Client: The target is a formyltransferase domain-containing protein from Campylobacter, possibly just one domain of it: MNEVKEIFVSIGRDDINESMGSLLSCGVIDSMDIMALVSAIENRYKKSLDAQFITRDSFESFEAIKDMIDRAFGS

The starting design is a 92-residue minibinder: SREARIEQLEKLVAAAIVGIDNQGNMTDALPPSLSPAVKVAKIKENVATADQIYDTTAEVVKDNPKLSGKLEKAYKAARKYLDKKIKETGNQ

Computed backbone of the complex, before any changes:
Amino acid sequence: MNEVKEIFVSIGRDDINESMGSLLSCGVIDSMDIMALVSAIENRYKKSLDAQFITRDSFESFEAIKDMIDRAFGS
Amino acid sequence: SREARIEQLEKLVAAAIVGIDNQGNMTDALPPSLSPAVKVAKIKENVATADQIYDTTAEVVKDNPKLSGKLEKAYKAARKYLDKKIKETGNQ
């Protein structure tokens, strides 16, 4: 979970915490944040994130983002 | 390379569609305690956000008919829904 926090901090969103849910549904993050997150994730793991993983459910929480990374990159 | 750029445009469109669709979700999540006038104002803000995402993204992908079409379909569906919610809310 700390790795997802680090990713949010890296895109300038240190205001977002793992206790938060419904990040998209509540408007805490937007599509620009999604693109920044995708870029930061790809840079951190040195792998391309396939567009099929860029869905609302993938970005709703720290757990969802972690699960998306695991599914996309294997772990 | 051309393949790498197409891949990036696909990601951009996917993120844009998520953002556009989300304006409907945010409209549905508005507190029921808000007055109809305040709700309408907030829904109009969500429309403006969907319009901005669409306009910006459409310019980037204008020469790619597949991605432009996918984006436009999502945008039209979202605008239809949001415009409907403005009418319904304004009649309360």

What does the site look like?

Consultant: Every structure and outcome here is a computational prediction, and none comes from an assay. The binder lays its first helix across a patch where target Leu24, Ile34, Met35 and Ile54 offer nonpolar surface, met mainly by binder Ala14, Ala15 and Val18. At one end, binder Lys11 forms a salt bridge with target Glu42. At the other, binder Asn22, Asn25 and Met26 meet target Leu24, Arg56 and Gly27, respectively.

Client: The start is our baseline until a design beats it, and I only have budget for predicted improvements. Binder Asn25 rests against target Arg56. Does Asn25 to Ala qualify?

Consultant: It qualifies; predicted binding goes up sharply, and Ala25 enters the baseline. Alanine still touches target Arg56, which now also contacts binder Asn22 and forms a salt bridge with binder Asp21. Binder Val18 gains target Ile54. A small, helix-favoring residue probably lets its neighbors settle around the arginine.

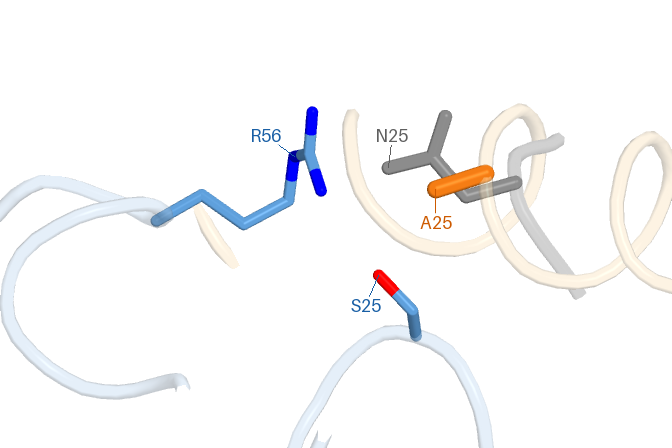
Asn25 to Ala near target Ser25 and Arg56, with the old side chain gray, the new one orange and target residues blue. In every panel, a dashed line is a polar contact in that particular model; a bond that most other predictions lack is treated as absent in the text.

Client: Binder Asn22 hydrogen-bonds to the target's Leu24 backbone and touches its Leu24 and Arg56. Binder Thr56, in the second helix, has no stable contact. Classify the predicted effect on binding of Asn22 to Asp with Thr56 to Asp.

Consultant: Decreased. Asp22 moves its hydrogen bond to the backbone of target Ser25 and lies near target Glu60, while Asp56 makes no lasting contact. Charge repulsion may contribute, though the two edits' effects can't be separated.

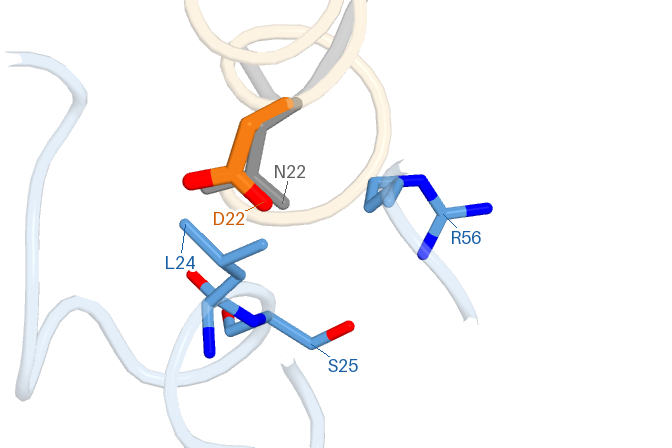
Asn22 to Asp beside target Leu24, Ser25 and Arg56.

Client: Take that same Asn22 to His, with Ile53 to Ser in the second helix, where isoleucine grazes target Ser31. Is this design predicted to bind worse than the baseline?

Consultant: Yes, far worse, with no reliable bound arrangement. Histidine may not fit where asparagine bonds, or serine may weaken the binder's helical packing.

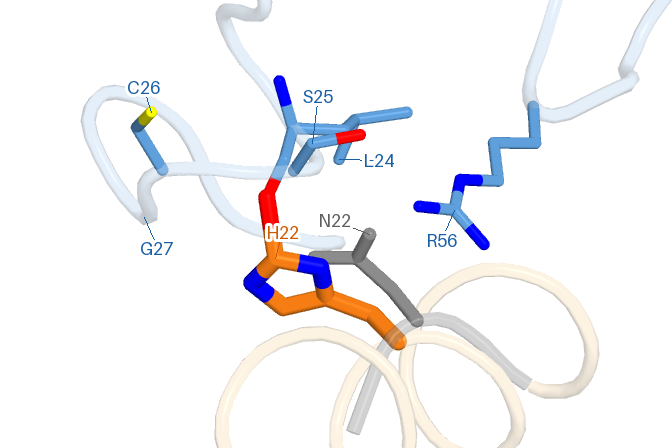
Asn22 to His with target Leu24 through Gly27, and Arg56.

Client: Binder Val18 nestles among target Ile34, Ile54, Thr55 and Arg56, and binder Ala25 touches that arginine. Val18 to Ala with Ala25 to Ser would impair modelled recognition. True?

Consultant: True, it is predicted to suffer badly. The binder's placement becomes uncertain. Trimming valine plausibly leaves a central gap, and serine favors a helix less than alanine does, so either could be responsible.

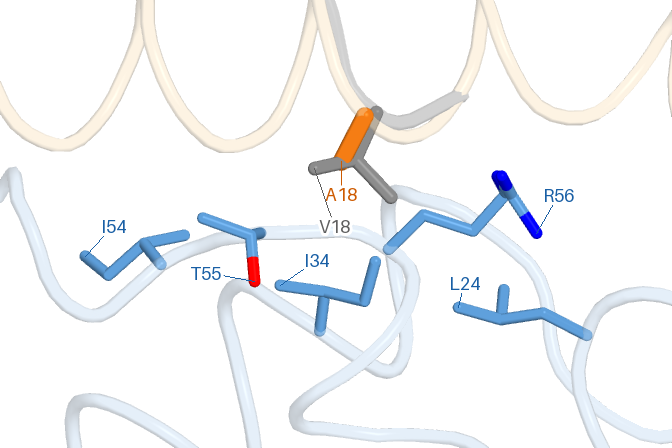
Val18 to Ala among target Leu24, Ile34, Ile54, Thr55 and Arg56.

Client: Binder Met26 lies against target Ser25 and Gly27. How does Met26 to Asn rank against the baseline?

Consultant: The baseline is predicted to bind much more strongly. This edit alone leaves no trustworthy complex. Methionine's long, flexible side chain can cover the backbone exposed around a glycine, which a short polar amide probably cannot.

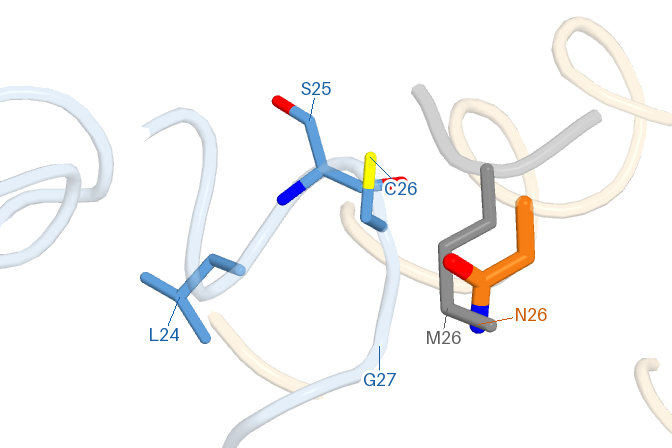
Met26 to Asn beside target Leu24, Ser25, Cys26 and Gly27.

Client: Back to binder Val18, against target Ile34, Ile54, Thr55 and Arg56. Gain, loss or no change from Val18 to Lys?

Consultant: A large predicted loss, and no dependable binding mode. Lysine would put a positive charge between two isoleucines and beside an arginine, probably giving up water without finding a partner.

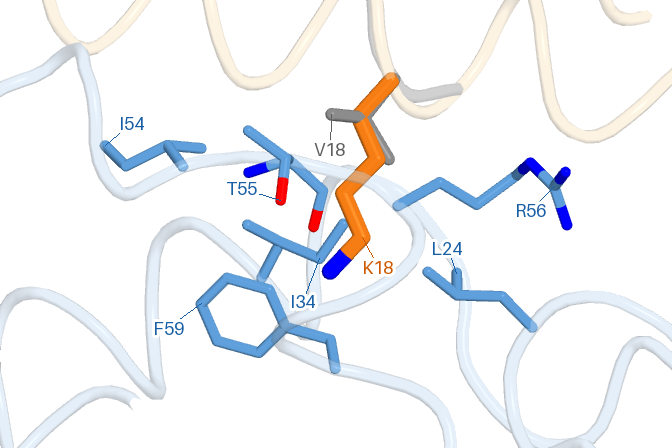
Val18 to Lys, overlaid on the baseline's pose, among target Leu24, Ile34, Ile54, Arg56 and Phe59.

Client: Binder Ala29, farther along the first helix, only brushes target Ser25. Does Ala29 to Asp earn a place in my budget?

Consultant: It doesn't; computed binding drops steeply. Asp29 holds no contact. Target Arg56 loses its salt bridge to binder Asp21 and swaps packing for a hydrogen bond with binder Asn22, while binder Val18 loses target Ile54. The added charge may disturb this network indirectly.

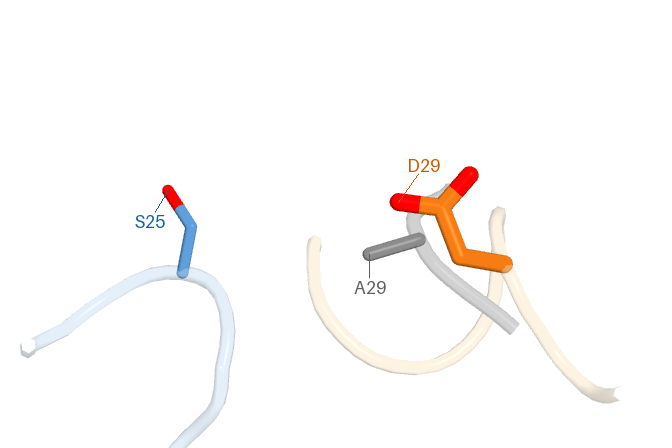
Ala29 to Asp near target Ser25.

Client: Binder Asn22 bonds to the backbone of target Leu24 and, like binder Ala25, touches target Arg56. How would you classify binding after Asn22 to Asp with Ala25 to Lys?

Consultant: Greatly decreased, in the prediction. Asp22 forms a salt bridge with target Arg56, but binder Asp21 loses its own, and the backbone bond disappears. Aspartate lacks asparagine's hydrogen-bond donor, and Lys25 sets a positive side chain against the arginine. Either may hurt.

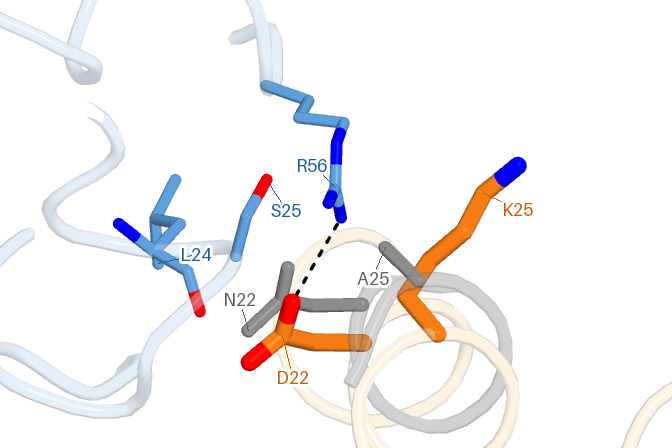
Asn22 to Asp and Ala25 to Lys with target Leu24, Ser25 and Arg56.

Client: Binder Ile53 hardly reaches target Ser31. Is the Ile53 to Leu design worse than the baseline?

Consultant: No, it is predicted to bind better, so Leu53 is carried forward. Its contact with target Ser31 is just as faint, so the contacts don't explain the gain. Leucine's greater preference for helices might.

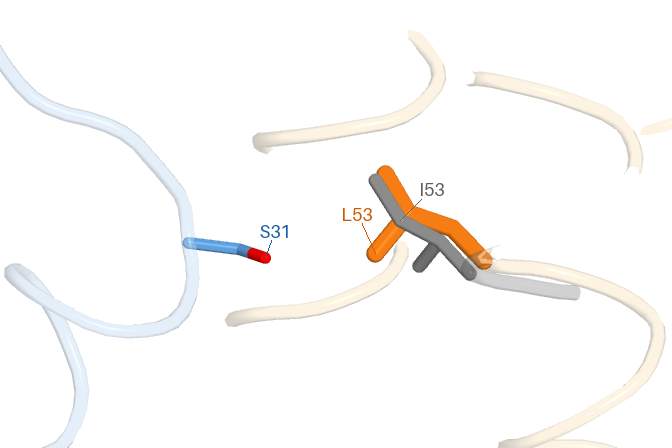
Ile53 to Leu near target Ser31.

Client: Binder Val18 sits on the target's central isoleucines, and binder Met26 covers target Ser25 and Gly27. Val18 to Leu with Met26 to Ile would impair predicted recognition. True?

Consultant: True, the modelled loss is large. Leu18 adds target Leu24, but Ile26 loses target Ser25. Binder Ala15 leaves target Ile34, and binder Asn22 and Ala25 stop packing against target Arg56. Leucine may prop the helix away, or isoleucine may lack methionine's reach.

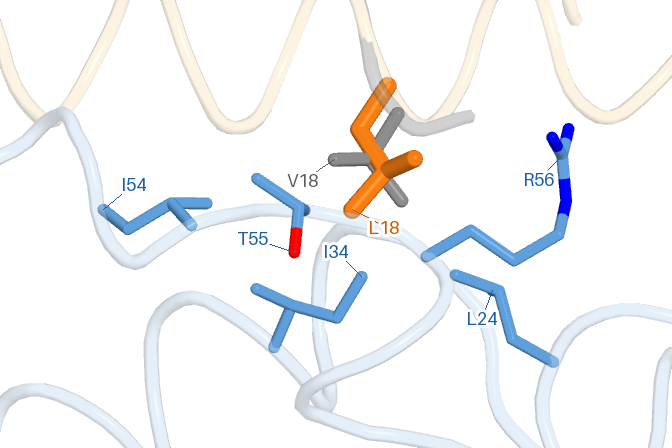
Val18 to Leu among target Leu24, Ile34, Ile54, Thr55 and Arg56.

Client: Starting from those same baseline contacts, rank Val18 to Leu with Met26 to Asn.

Consultant: The baseline is expected to bind far more strongly. This design has no convincing docked position. Asn26 does similar damage alone, so all we learn about Leu18 is that it offers no rescue.

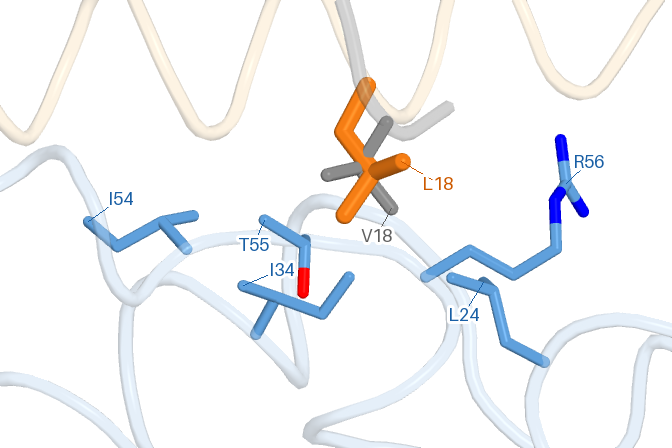
Val18 to Leu with target Leu24, Ile34, Ile54, Thr55 and Arg56.

Client: Binder Glu10 skims target Ala51 at the site's edge. Gain, loss or no change from Glu10 to Trp?

Consultant: Essentially no predicted change, so Glu10 stays. Tryptophan also only skims that alanine. Its large ring apparently finds nothing here to bury itself against.

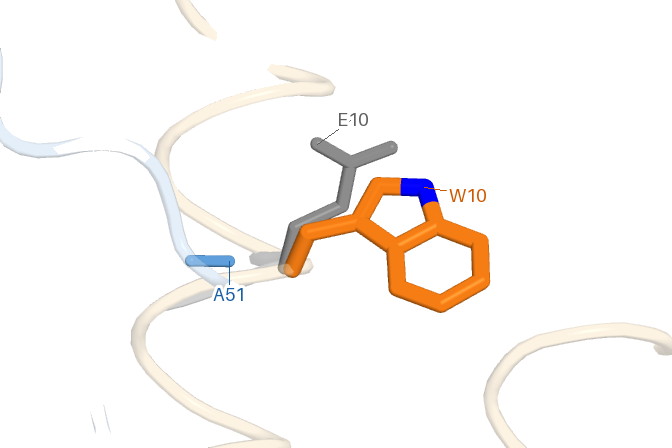
Glu10 to Trp near target Ala51.

Client: Binder Ala14 rests on target Ile54. Does Ala14 to Leu qualify for the budget?

Consultant: It doesn't; predicted binding goes down. Leucine adds target Ala51, but farther along, binder Asn22 loses its packing with target Arg56, and binder Met26 loses target Ser25. Extra bulk at one end may tilt the helix away at the other.

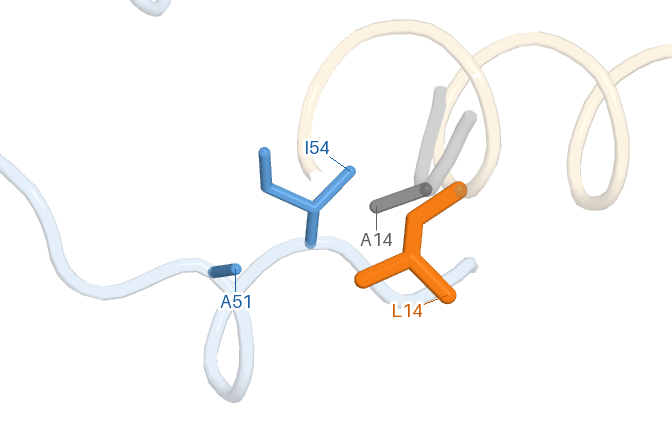
Ala14 to Leu beside target Ala51 and Ile54.

Client: Binder Lys11 makes a salt bridge with target Glu42, hydrogen-bonds to target Ser48 and leans on target Ile54. Classify the effect of Lys11 to Met.

Consultant: Computed binding is greatly decreased, and the binder can't be placed with confidence. Methionine keeps a long side chain but has no charged tip, suggesting that lysine's polar contacts anchor this end.

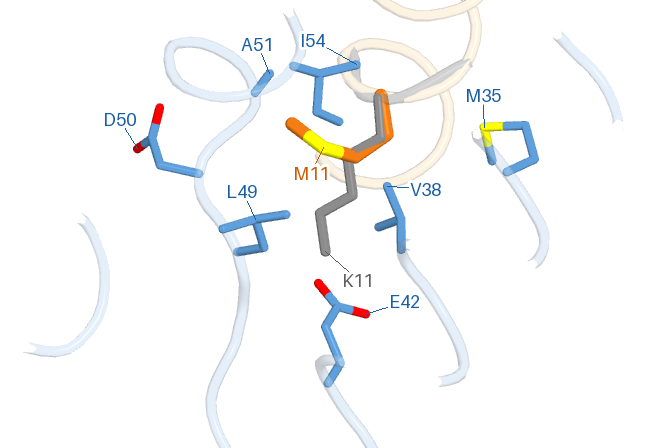
Lys11 to Met, overlaid on the baseline's pose, near target Val38, Glu42, Leu49, Ala51 and Ile54.

Client: Binder Leu53 has only that glancing contact with target Ser31. Is Leu53 to Glu worse than the baseline?

Consultant: No, predicted binding is better, and Glu53 joins the baseline. Glutamate accepts a hydrogen bond from target Ser31, which a hydrocarbon side chain cannot do. That probably gives the second helix a foothold, although binder Ala15 loses target Ile34 and binder Met26 loses target Ser25.

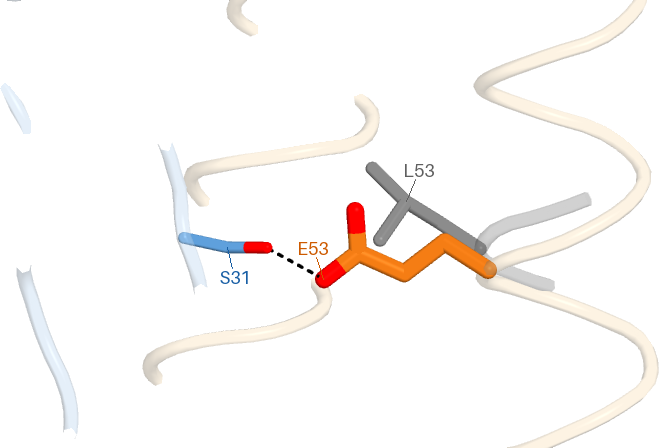
Leu53 to Glu beside target Ser31.

Client: Binder Lys11 now touches target Ala51 as well as Glu42, Ser48 and Ile54. Lys11 to Arg would impair modelled recognition. True?

Consultant: Not true; predicted recognition stays about steady, and Lys11 remains. Arginine keeps the salt bridge and hydrogen-bonds to the target's Leu49 backbone in place of Ser48. Given the methionine result, positive charge seems to be what matters.

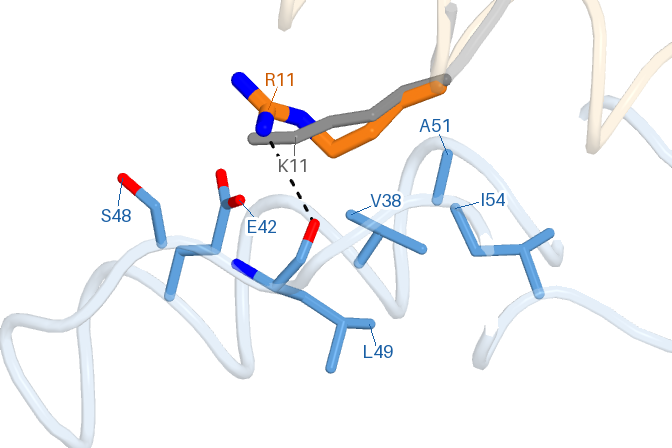
Lys11 to Arg among target Glu42, Ser48, Leu49, Ala51 and Ile54.

Client: Binder Ala15 touches target Met35, and binder Asp21 has its salt bridge with target Arg56. Rank Ala15 to Ile with Asp21 to Glu against the baseline.

Consultant: The new design appears stronger in the prediction, and both edits are kept. Ile15 spans target Ser31, Ile34, Met35 and Ile54. Glu21 gives up the salt bridge and scarcely meets target Arg56, which gains a hydrogen bond with binder Asn22. Filling nonpolar space at position 15 is the likelier cause, though neither edit is seen alone.

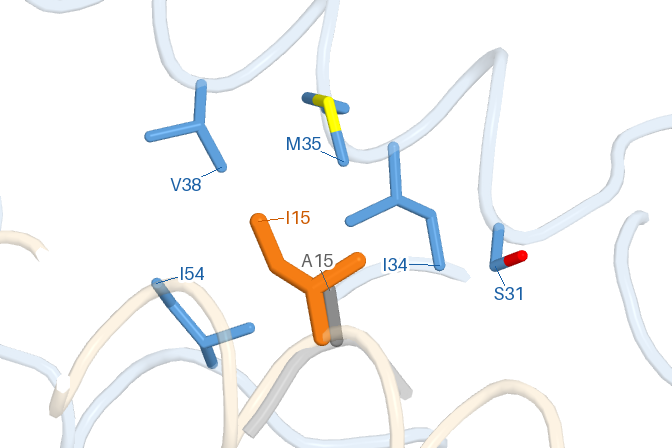
Ala15 to Ile among target Ser31, Ile34, Met35, Val38 and Ile54.

Client: With binder Ile15 seated on target Ser31, Ile34, Met35 and Ile54, is Ile15 to Leu a gain, a loss or no change?

Consultant: A predicted loss. Leucine misses target Ser31, and binder Val18 loses target Ile34. The two side chains are the same size, so isoleucine's branch near the backbone probably fits this surface better.

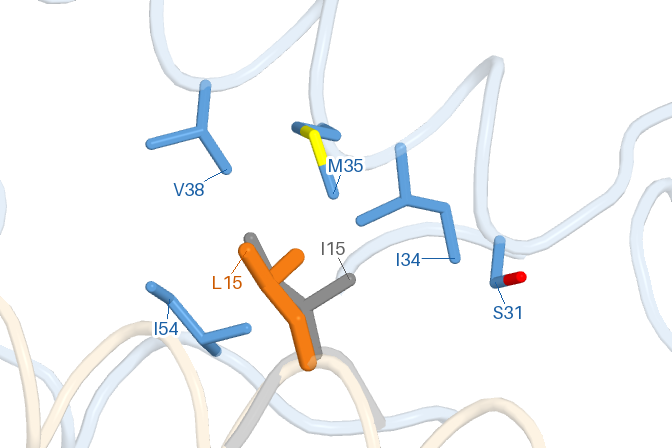
Ile15 to Leu among target Ser31, Ile34, Met35, Val38 and Ile54.

Client: Binder Leu12 lightly brushes target Met35. Is Leu12 to Lys worth my budget?

Consultant: It isn't; predicted binding is about flat, so Leu12 stays. Lysine makes no persistent target contact and can presumably keep its charge in water.

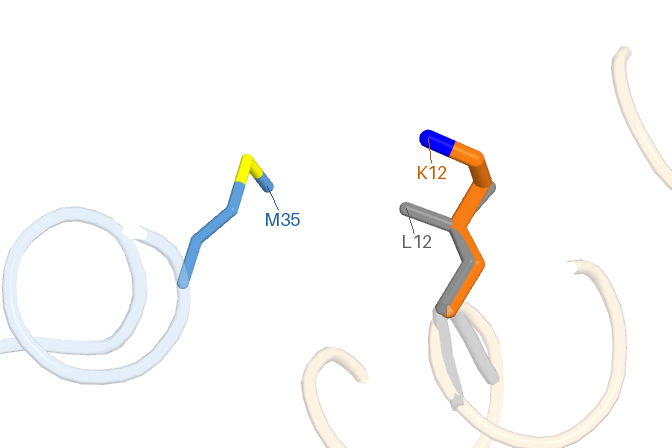
Leu12 to Lys near target Met35.

Client: Which design is best overall?

Consultant: The one that differs from the start by Ala15 to Ile, Asp21 to Glu, Asn25 to Ala and Ile53 to Glu. It is predicted to bind far better than the start, with a confidently modelled interface: SREARIEQLEKLVAIAIVGIENQGAMTDALPPSLSPAVKVAKIKENVATADQEYDTTAEVVKDNPKLSGKLEKAYKAARKYLDKKIKETGNQ

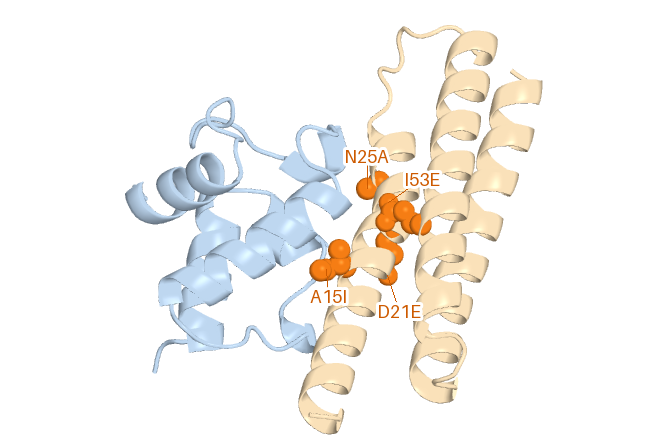
The final complex, with the target pale blue, the binder pale orange and side chains that differ from the start as orange spheres.

Client: So what does this target want from a binder?

Consultant: The predictions favor a helix with a closely fitted nonpolar center: binder Ala14, Ile15 and Val18 over target Ile34, Met35 and Ile54. At one end, they favor lysine or arginine at binder position 11, facing target Glu42. At the other, they favor binder Asn22 for the target's Leu24 backbone, a small Ala25 beside target Arg56, and a long, flexible Met26 over target Ser25 and Gly27. From the second helix, binder Glu53 supplies a partner for target Ser31.

They argue against removing the charge at binder position 11, burying one at 18, using leucine at 14 or 15, shortening 26 to asparagine, or putting aspartate at 29. Designs that replace Asn22 also fare worse, though always alongside another edit. Positions 10 and 12 tolerate the edits considered but gain nothing from them. An added contact is worth judging by what happens along the whole helix, since it can cost contacts elsewhere.